The target is TD and POZ domain-containing protein 3 from Caerostris darwini, or possibly one domain of it.

Target sequence: MKDKLNKCLEVCDVDTDTLERMIKYMYCDVVEDIGWKDACLLYVAAHTYAIYSLKQKCSMILRESCCLSNVCEIIKHAYNYEDEYLKTFTKQYITGHYREIKEANEWKLLVAAKEKLVLDIVVPLLNTHI

Starting binder sequence: MEEFEEKLKELLEEIKEASKTDAKKAYKYLKKFARTILKFLDYVDENPGLDEEEVKRYRKLFIALGQQANKTIDEMIARLAQ

In silico complex, binder last:
């Protein structure tokens, strides 16, 4: 019960645009074209309210928008919100582009802060780095 | 490449021991473990004259050590979640 109340308080901090997008999805089954940062906000809201079909749509938007500059942030969302498909996709993206990613500040910060996540990437990287 | 193997084995033992009572310490050693694998990958890239079969053998060994580290941390997390 306290955990549910705390979630309600956290959702009250959802910005107006994200709330409108969530409501529009619930009534109209539509998500308009949005950037990856707005998709992250909507993804978090969808997870919080247990609207899993919306979460999956946001996950697809994040996969389609994935690039060198945002993959380290997207993979953190995948881990924070236990999205197995997004985890697999972003790990494959990082291993496939490791030469470019290893030089990015976002990767260096990830290595410093997210030990388990990084190990989950590094072990498969050993297998593909032949 | 023996230096990487010795370091990873040492770190794995520290992770196993720390995971029993000190999660923060276990994560500290895990960070060093992951960084050591990353250094190995750089070493291989920087030294193309290395024996390919020897590199393959170490890659297989380090995958196994990494899987053990992952399992140890997953078991620690499961215990803490109870």
């Amino acid at each position: 019960m306290k955990d549910k109340l705390n979630k309600c308080l956290e959702v009250c901090d959802v910005d107006t645009d994200t709330l409108e997008r969530m409501i529009k999805y619930m009534y109209c089954d539509v998500v308009e074209d949005i950037g990856w940062k707005d998709a992250c906000l909507l993804y978090v809201a969808a997870h919080t309210y247990a609207i899993y079909s919306l979460k999956q749509k946001c996950s697809m938007i994040l996969r389609e928008s994935c690039c060198l500059s945002n993959v380290c942030e997207i993979i953190k969302h995948a881990y924070n919100y236990e999205d197995e498909y997004l985890k697999t996709f972003t790990k494959q993206y990082i291993t496939g582009h490791y030469r470019e990613i290893k030089e990015a500040n976002e990767w260096k910060l990830l290595v410093a802060a997210k030990e388990k996540l990084v190990l989950d990437i590094v072990v498969p990287l050993l297998n593909t780095h032949i | 490449m023996e230096e990487f193997e010795e370091k990873l084995k040492e770190l794995l033992e520290e992770i196993k021991e720390a995971s029993k009572t000190d999660a923060k310490k276990a994560y500290k050693y895990l960070k060093k473990f992951a960084r050591t694998i990353l250094k190995f990958l750089d070493y291989v890239d920087e030294n193309p004259g290395l024996d390919e079969e020897e590199v393959k053998r170490y890659r297989k060994l380090f995958i196994a050590l990494g899987q053990q580290a992952n399992k140890t941390i997953d078991e620690m997390i499961a215990r803490l979640a109870q």

The structures and binding effects here may be plausible, but all are computed and none is measured.

## Candidate 1: A34K/Q67D

Q: Would the binder with A34K/Q67D be predicted to bind more weakly than its parent, the starting design, or more strongly?

A: Much more weakly, most likely. In the parent, A34 on helix 2 grazes the target's V118 and V122, while Q67 on helix 3 grazes its V123. The candidate has no reliable bound structure. Charges beside these nonpolar residues could be costly, but neither mutation can be blamed alone. Both are dropped.

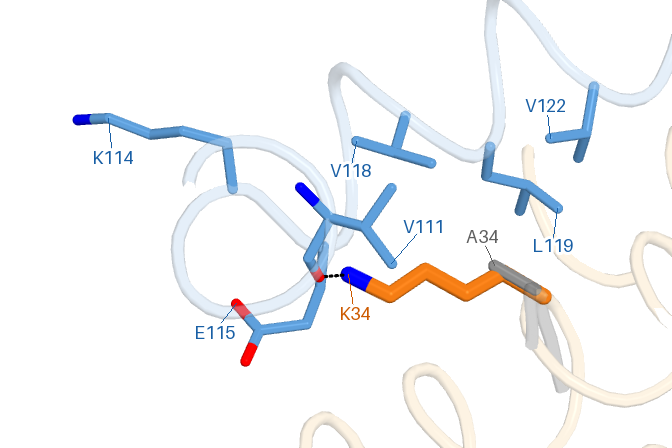
The A34K site near target E115, V118, L119 and V122, with the old side chain gray, the new one orange and target residues blue. Each close-up shows one of several predicted models, with close polar atoms joined by dashes; the text goes by what most predictions agree on, which may be fewer bonds.

## Candidate 2: I63T

Q: Is predicted binding better after I63T, or not?

A: Not better; about the same. I63 on helix 3 rests against the target's L126 and N127. Threonine gives up that packing and hydrogen bonds to N127, apparently an even trade. The parent keeps I63.

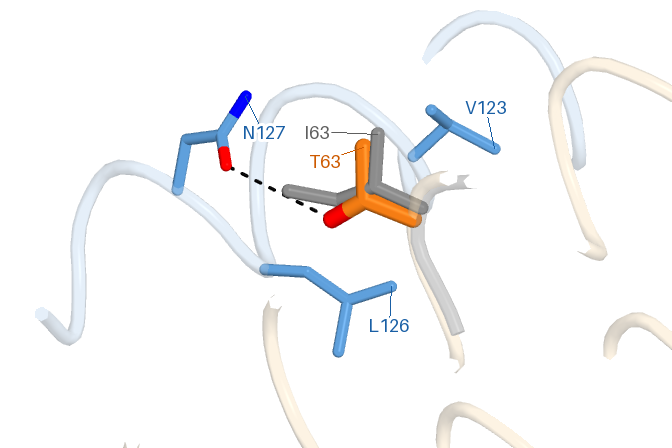
I63T beside target V123, L126 and N127.

## Candidate 3: R59Q/N70L

Q: R59Q/N70L is expected to impair recognition of the target. True?

A: Not true; predicted recognition improves. Both sites are on helix 3. R59 touches the target's H129 and hydrogen bonds to its L126 backbone, whereas glutamine bonds to the H129 backbone. L70 loses asparagine's hydrogen bond to target K116 but still meets L119, a natural partner for leucine.

Elsewhere, binder I63 gains target V123, binder I77 gains K116, and binder F62 loses L126. The credit cannot be divided between the mutations, and both enter the new parent.

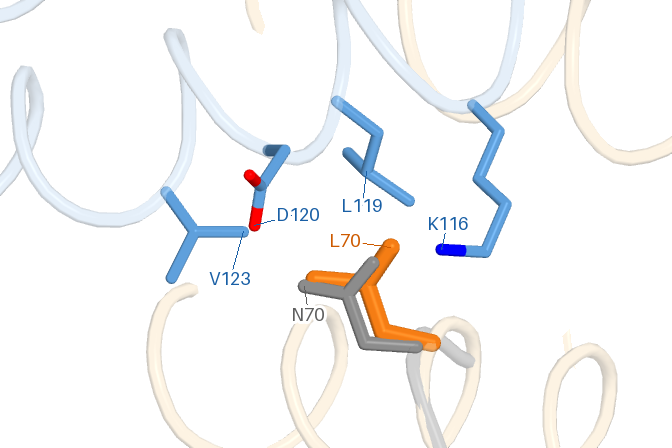
The N70L site with target K116, L119, D120 and V123.

## Candidate 4: D45E

Q: True or false: D45E makes the design a weaker binder in the prediction.

A: True, it comes out weaker. In this parent, D45 on helix 2 forms salt bridges with the target's R99 and K102 and hydrogen bonds to its H129. Glutamate keeps the bridges but loses the hydrogen bond.

Binder K31, L38 and L41 also lose contact with target A112, Y98 and H129, respectively, although L41 gains L126. The extra methylene may nudge the helix out of its preferred position. D45 stays.

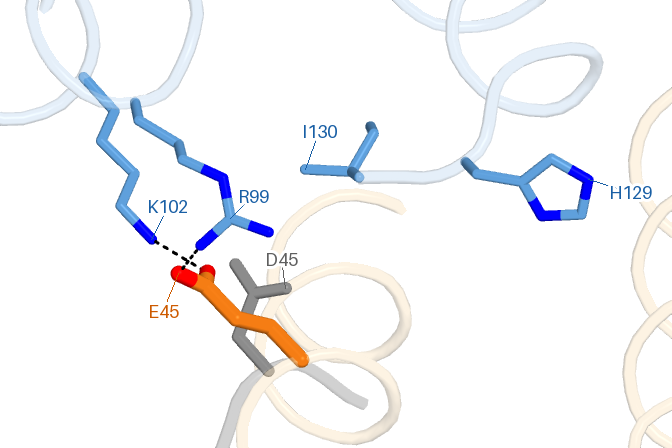
D45E among target R99, K102, H129 and I130.

## Candidate 5: L38F

Q: Would the L38F candidate be expected to hold the target more loosely than the parent, or more tightly?

A: Far more loosely, most likely. L38 on helix 2 nestles among the target's Y98, W107, V111 and V122. With phenylalanine, the complex cannot be modelled with confidence. The ring is suitably hydrophobic but probably too broad and rigid for this space, and it is not kept.

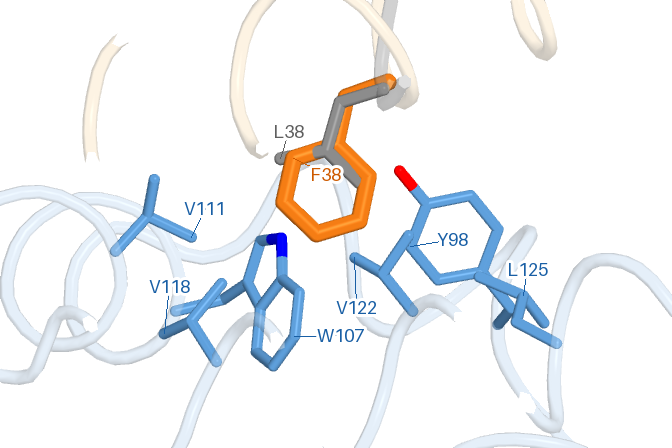
L38F surrounded by target Y98, W107, V111, V122 and L125.

## Candidate 6: R35I

Q: Does R35I improve modelled binding, or not?

A: It does not; little changes. R35 on helix 2 leans on the target's V111, and so does isoleucine. The contact seems to need only a stretch of hydrocarbon, which either side chain supplies. R35 remains.

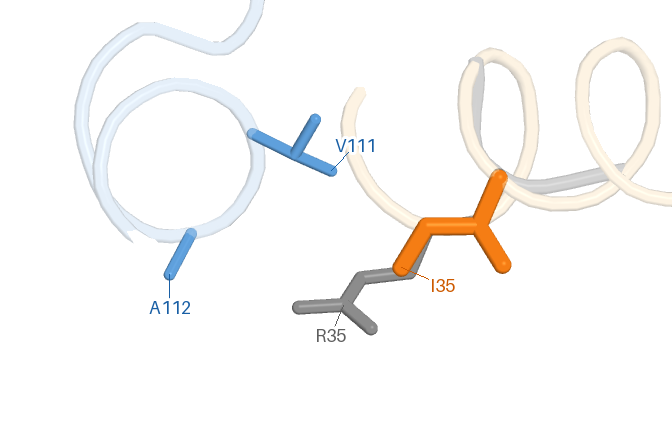
R35I next to target V111 and A112.

## Candidate 7: L38M

Q: L38M would harm predicted recognition of the target. True?

A: Not true; recognition is predicted to improve. Methionine keeps leucine's contacts with the target's W107, V111 and V122, though not Y98. One turn along helix 2, binder L41 gains target L126.

Taken with the phenylalanine result, this suggests that shape matters here: an unbranched, flexible chain can settle where a ring cannot. M38 joins the parent.

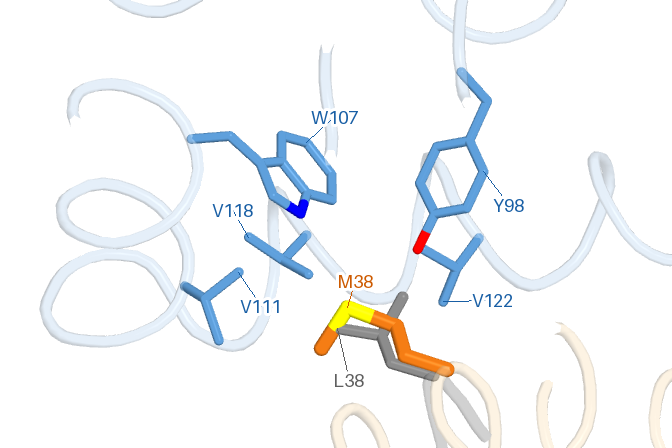
L38M with target Y98, W107, V111, V118 and V122.

## Candidate 8: L70G

Q: True or false: L70G weakens computed binding.

A: False; it hardly shifts. Leucine lies against the target's L119, while glycine only skims K116 and L119. Binder A34 also loses L119, and binder I77 loses K116. Since even removing the side chain is tolerated, leucine's packing probably contributes little. The parent still keeps L70.

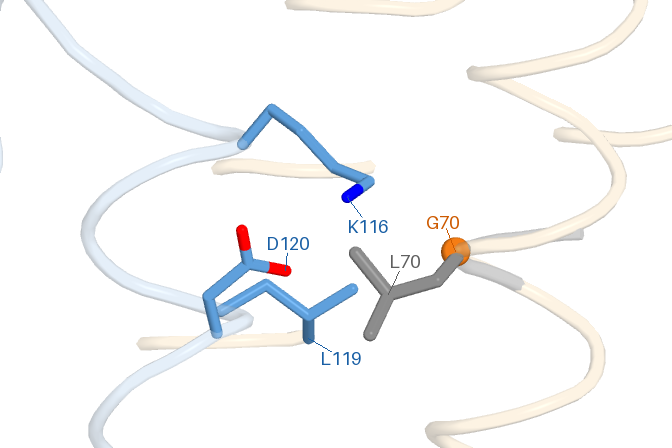
L70G near target K116, L119 and D120.

## Candidate 9: L41I

Q: Would L41I make predicted binding weaker than the parent's, or stronger?

A: Probably neither; the two are roughly equal. L41 on helix 2 meets the target's Y98, L125 and L126. Isoleucine holds on to the leucines and exchanges Y98 for I130. This hydrophobic patch seems to accept either branching pattern, and L41 stays.

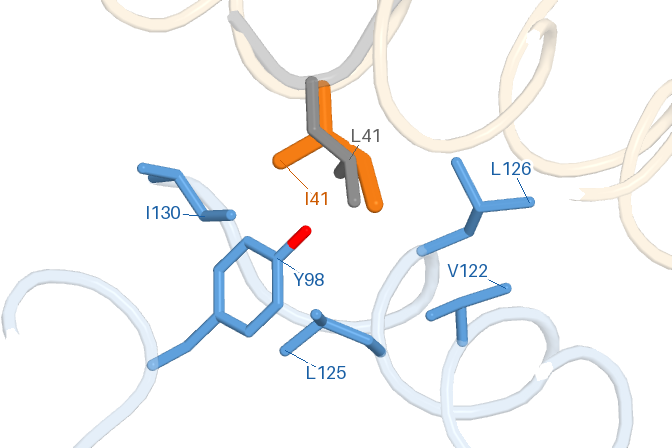
L41I among target Y98, L125, L126 and I130.

## Candidate 10: L70M

Q: Is binding expected to be better after L70M, or not?

A: Not better; essentially unchanged. Methionine keeps leucine's contact with the target's L119 and extends to V123, while binder I77 loses target K116. As with glycine, the position appears to have little influence. The mutation is set aside.

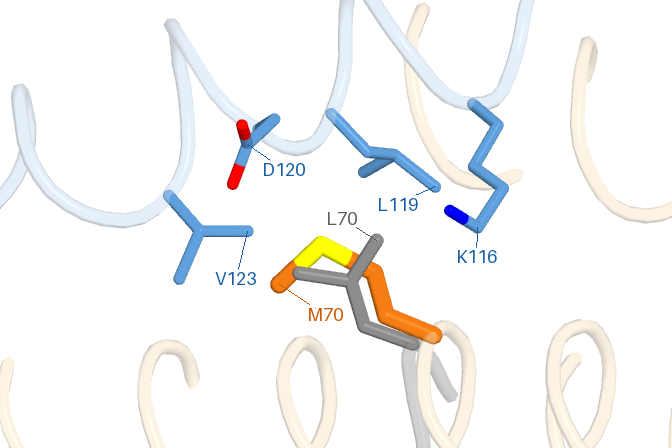
L70M alongside target K116, L119, D120 and V123.

## Candidate 11: Y27N

Q: Y27N is predicted to impair recognition. True?

A: Not true; modelled recognition stays steady. Y27 on helix 2 lies against the target's E115, which the shorter asparagine only brushes. Binder I77 again loses target K116. A ring resting on a charged surface residue may be worth little. Y27 is retained.

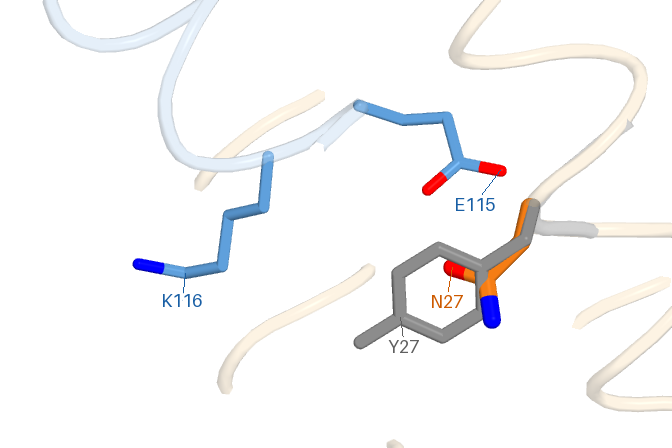
Y27N beside target E115 and K116.

## Candidate 12: A69W

Q: True or false: A69W lowers predicted affinity.

A: True, and by a wide margin. A69 on helix 3 only just reaches the target's L119, while tryptophan presses against it. Binder Q59 gains a hydrogen bond to the target's L126 backbone, and binder I63 loses V123.

These shifts do not explain so large a drop. The bulky ring may crowd the interface or the binder's own helices. Alanine stays.

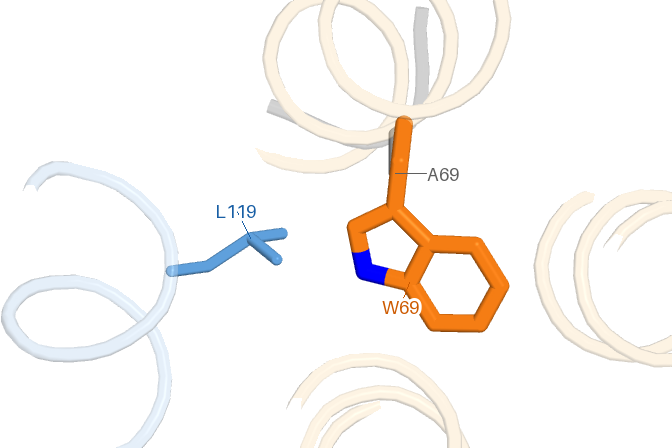
A69W next to target L119.

## Candidate 13: A34N

Q: Would the A34N candidate be modelled as a weaker binder than the parent, or a stronger one?

A: Stronger, most likely. In this parent, A34 touches the target's L119. Asparagine keeps that contact, adds V118 and hydrogen bonds to the target's E115 backbone. Binder F62 regains target L126, while binder L30 loses K116 and binder I63 loses V123.

A compact, neutral amide seems able to fill the space and satisfy a backbone group. The lysine tried earlier is longer and charged, though it was never tested without Q67D. N34 is carried forward.

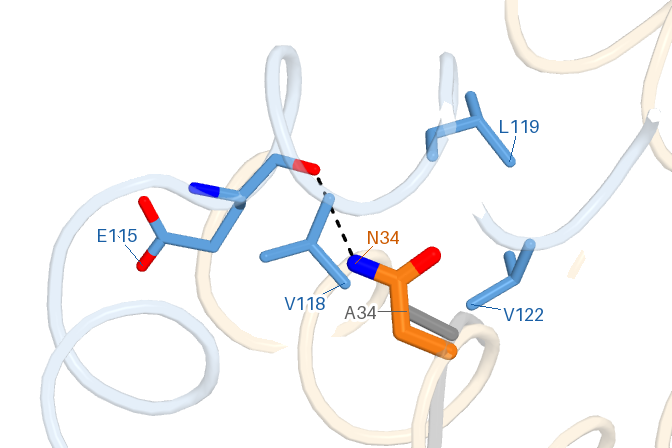
A34N with target E115, V118, L119 and V122.

## Candidate 14: E52Y

Q: Is computed binding better with E52Y, or not?

A: No, it is about level. E52 on helix 3 hardly reaches the target's I130. Tyrosine settles against it, and binder V55 and Q59 come into contact with it too. I130 ends the target chain shown and may be too mobile to reward extra packing. The parent keeps E52.

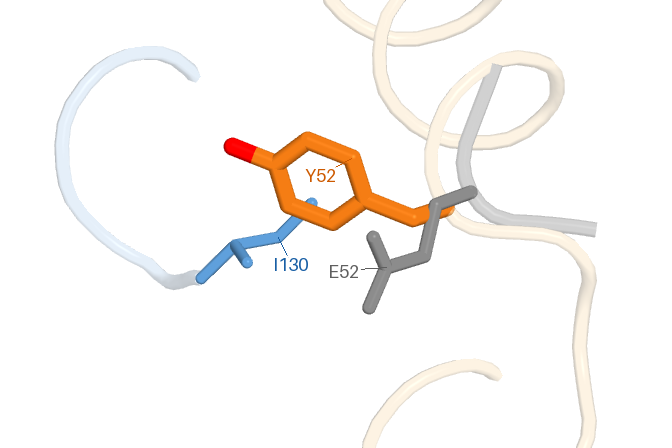
E52Y near target I130.

## Candidate 15: V44Q

Q: V44Q would hurt modelled recognition of the target. True?

A: Not true; it holds steady. V44 on helix 2 has only a glancing contact with the target's H129, and glutamine finds no lasting partner. Binder L41, I63 and L70 pick up target Y98, V123 and K116, respectively, with no evident benefit. The site looks peripheral, and V44 remains.

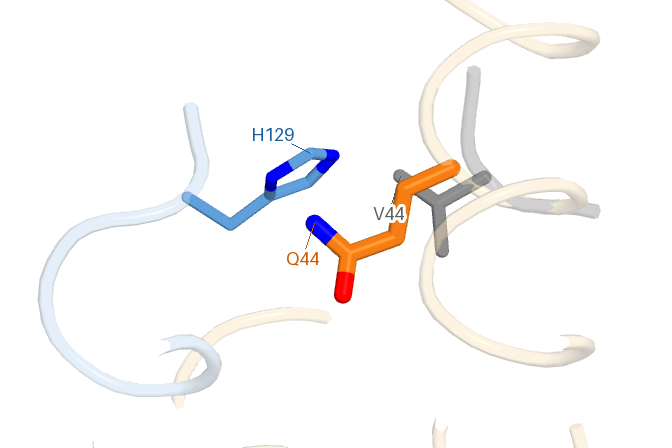
V44Q near target H129.

## Candidate 16: I37W

Q: True or false: I37W is expected to make the design a weaker binder.

A: True, it is predicted to be far weaker. I37 on helix 2 fits against the target's V122 and L126, in the middle of the hydrophobic interface. Tryptophan leaves no dependable bound arrangement, probably because its double ring needs more room than the site offers. I37 stays.

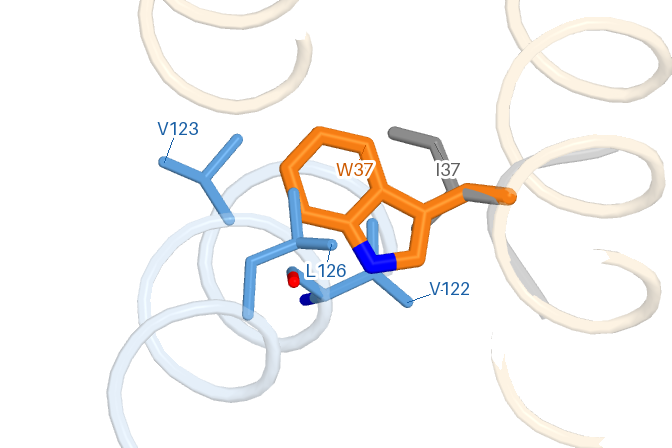
I37W overlaid on the parent's pose, with target V122, V123 and L126.

## Candidate 17: L70F

Q: Would L70F weaken the predicted hold on the target, or strengthen it?

A: Probably neither. Phenylalanine touches the target's L119, as leucine does, and also reaches D120, while binder I63 regains target V123. With glycine, methionine and phenylalanine all matching leucine, this site appears roomy and undemanding. L70 is kept.

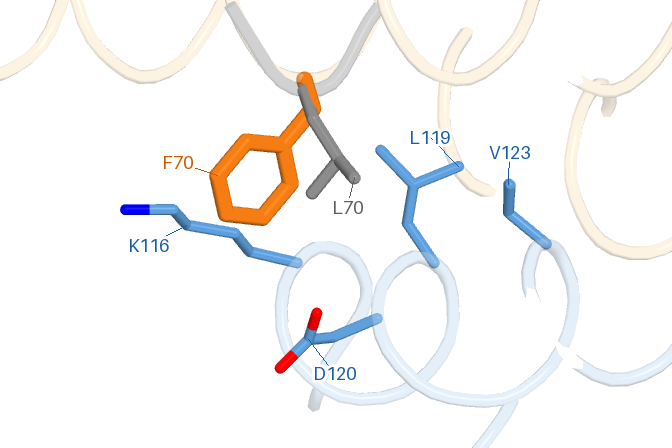
L70F beside target K116, L119, D120 and V123.

## Candidate 18: F40Y

Q: Is predicted binding better after F40Y, or not?

A: Not better; much the same. Either ring at this helix 2 position rests on the target's L126, and the added hydroxyl finds no target partner. Binder Q59 gains a hydrogen bond to the L126 backbone and binder L70 gains target K116, without a clear payoff. F40 stays.

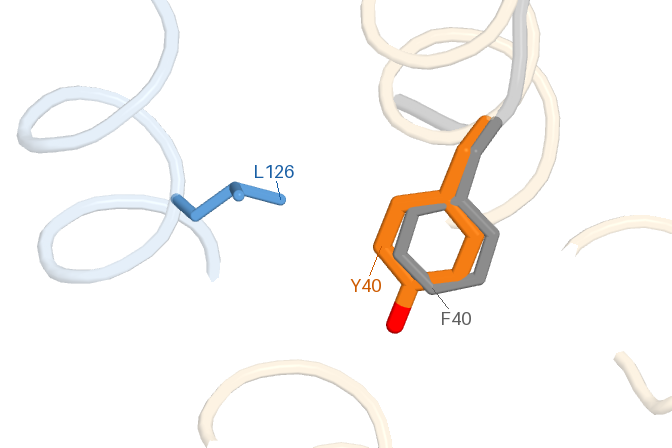
F40Y against target L126.

## Candidate 19: F62Y

Q: F62Y would impair recognition in the prediction. True?

A: Not true; recognition is about unchanged. F62 meets the target's L126 from helix 3, and tyrosine preserves the contact. The shared ring presumably does the work, with the hydroxyl merely tolerated. The parent keeps F62.

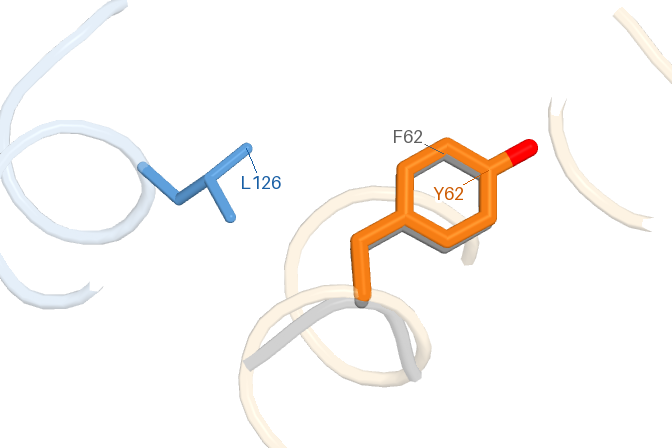
F62Y against target L126.

## What this target wants

The best design is candidate 13, carrying A34N/L38M/R59Q/N70L. Its interface is modelled with confidence, and its predicted binding is far better than the starting design's.

Final binder sequence: MEEFEEKLKELLEEIKEASKTDAKKAYKYLKKFNRTIMKFLDYVDENPGLDEEEVKRYQKLFIALGQQALKTIDEMIARLAQ

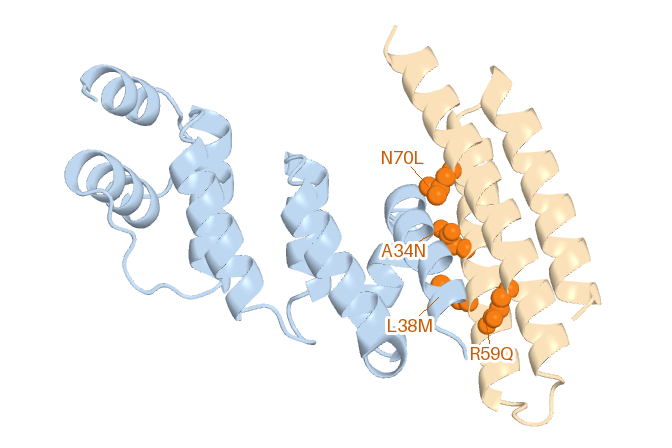
The whole final complex, with the target pale blue, the binder pale orange and side chains that differ from the start as orange spheres.

The predictions favor a well-fitted hydrophobic stripe on binder helix 2. Flexible methionine suits position 38, against the target's W107, V111 and V122. Position 37 needs moderate bulk, such as isoleucine, against target V122 and L126, and position 41 takes leucine or isoleucine against L125 and L126. Phenylalanine or tyrosine at binder positions 40 and 62 also covers L126.

They also favor polar groups of the right length. Binder N34 reaches the target's E115 backbone while touching V118 and L119, and aspartate is preferred to glutamate at position 45, facing target R99. Binder K31, D42 and D74 form salt bridges with target E115, K102 and K116, respectively, though these positions were never varied. Q59 and L70 are supported only as a pair.

Binder positions 27, 35, 44, 52, 63 and 70 tolerate the substitutions tried, and added contacts there bring no clear predicted gain by themselves. The changes to avoid are large rings where space seems tight (I37W, L38F and A69W) and the charged pair A34K/Q67D beside the target's valines.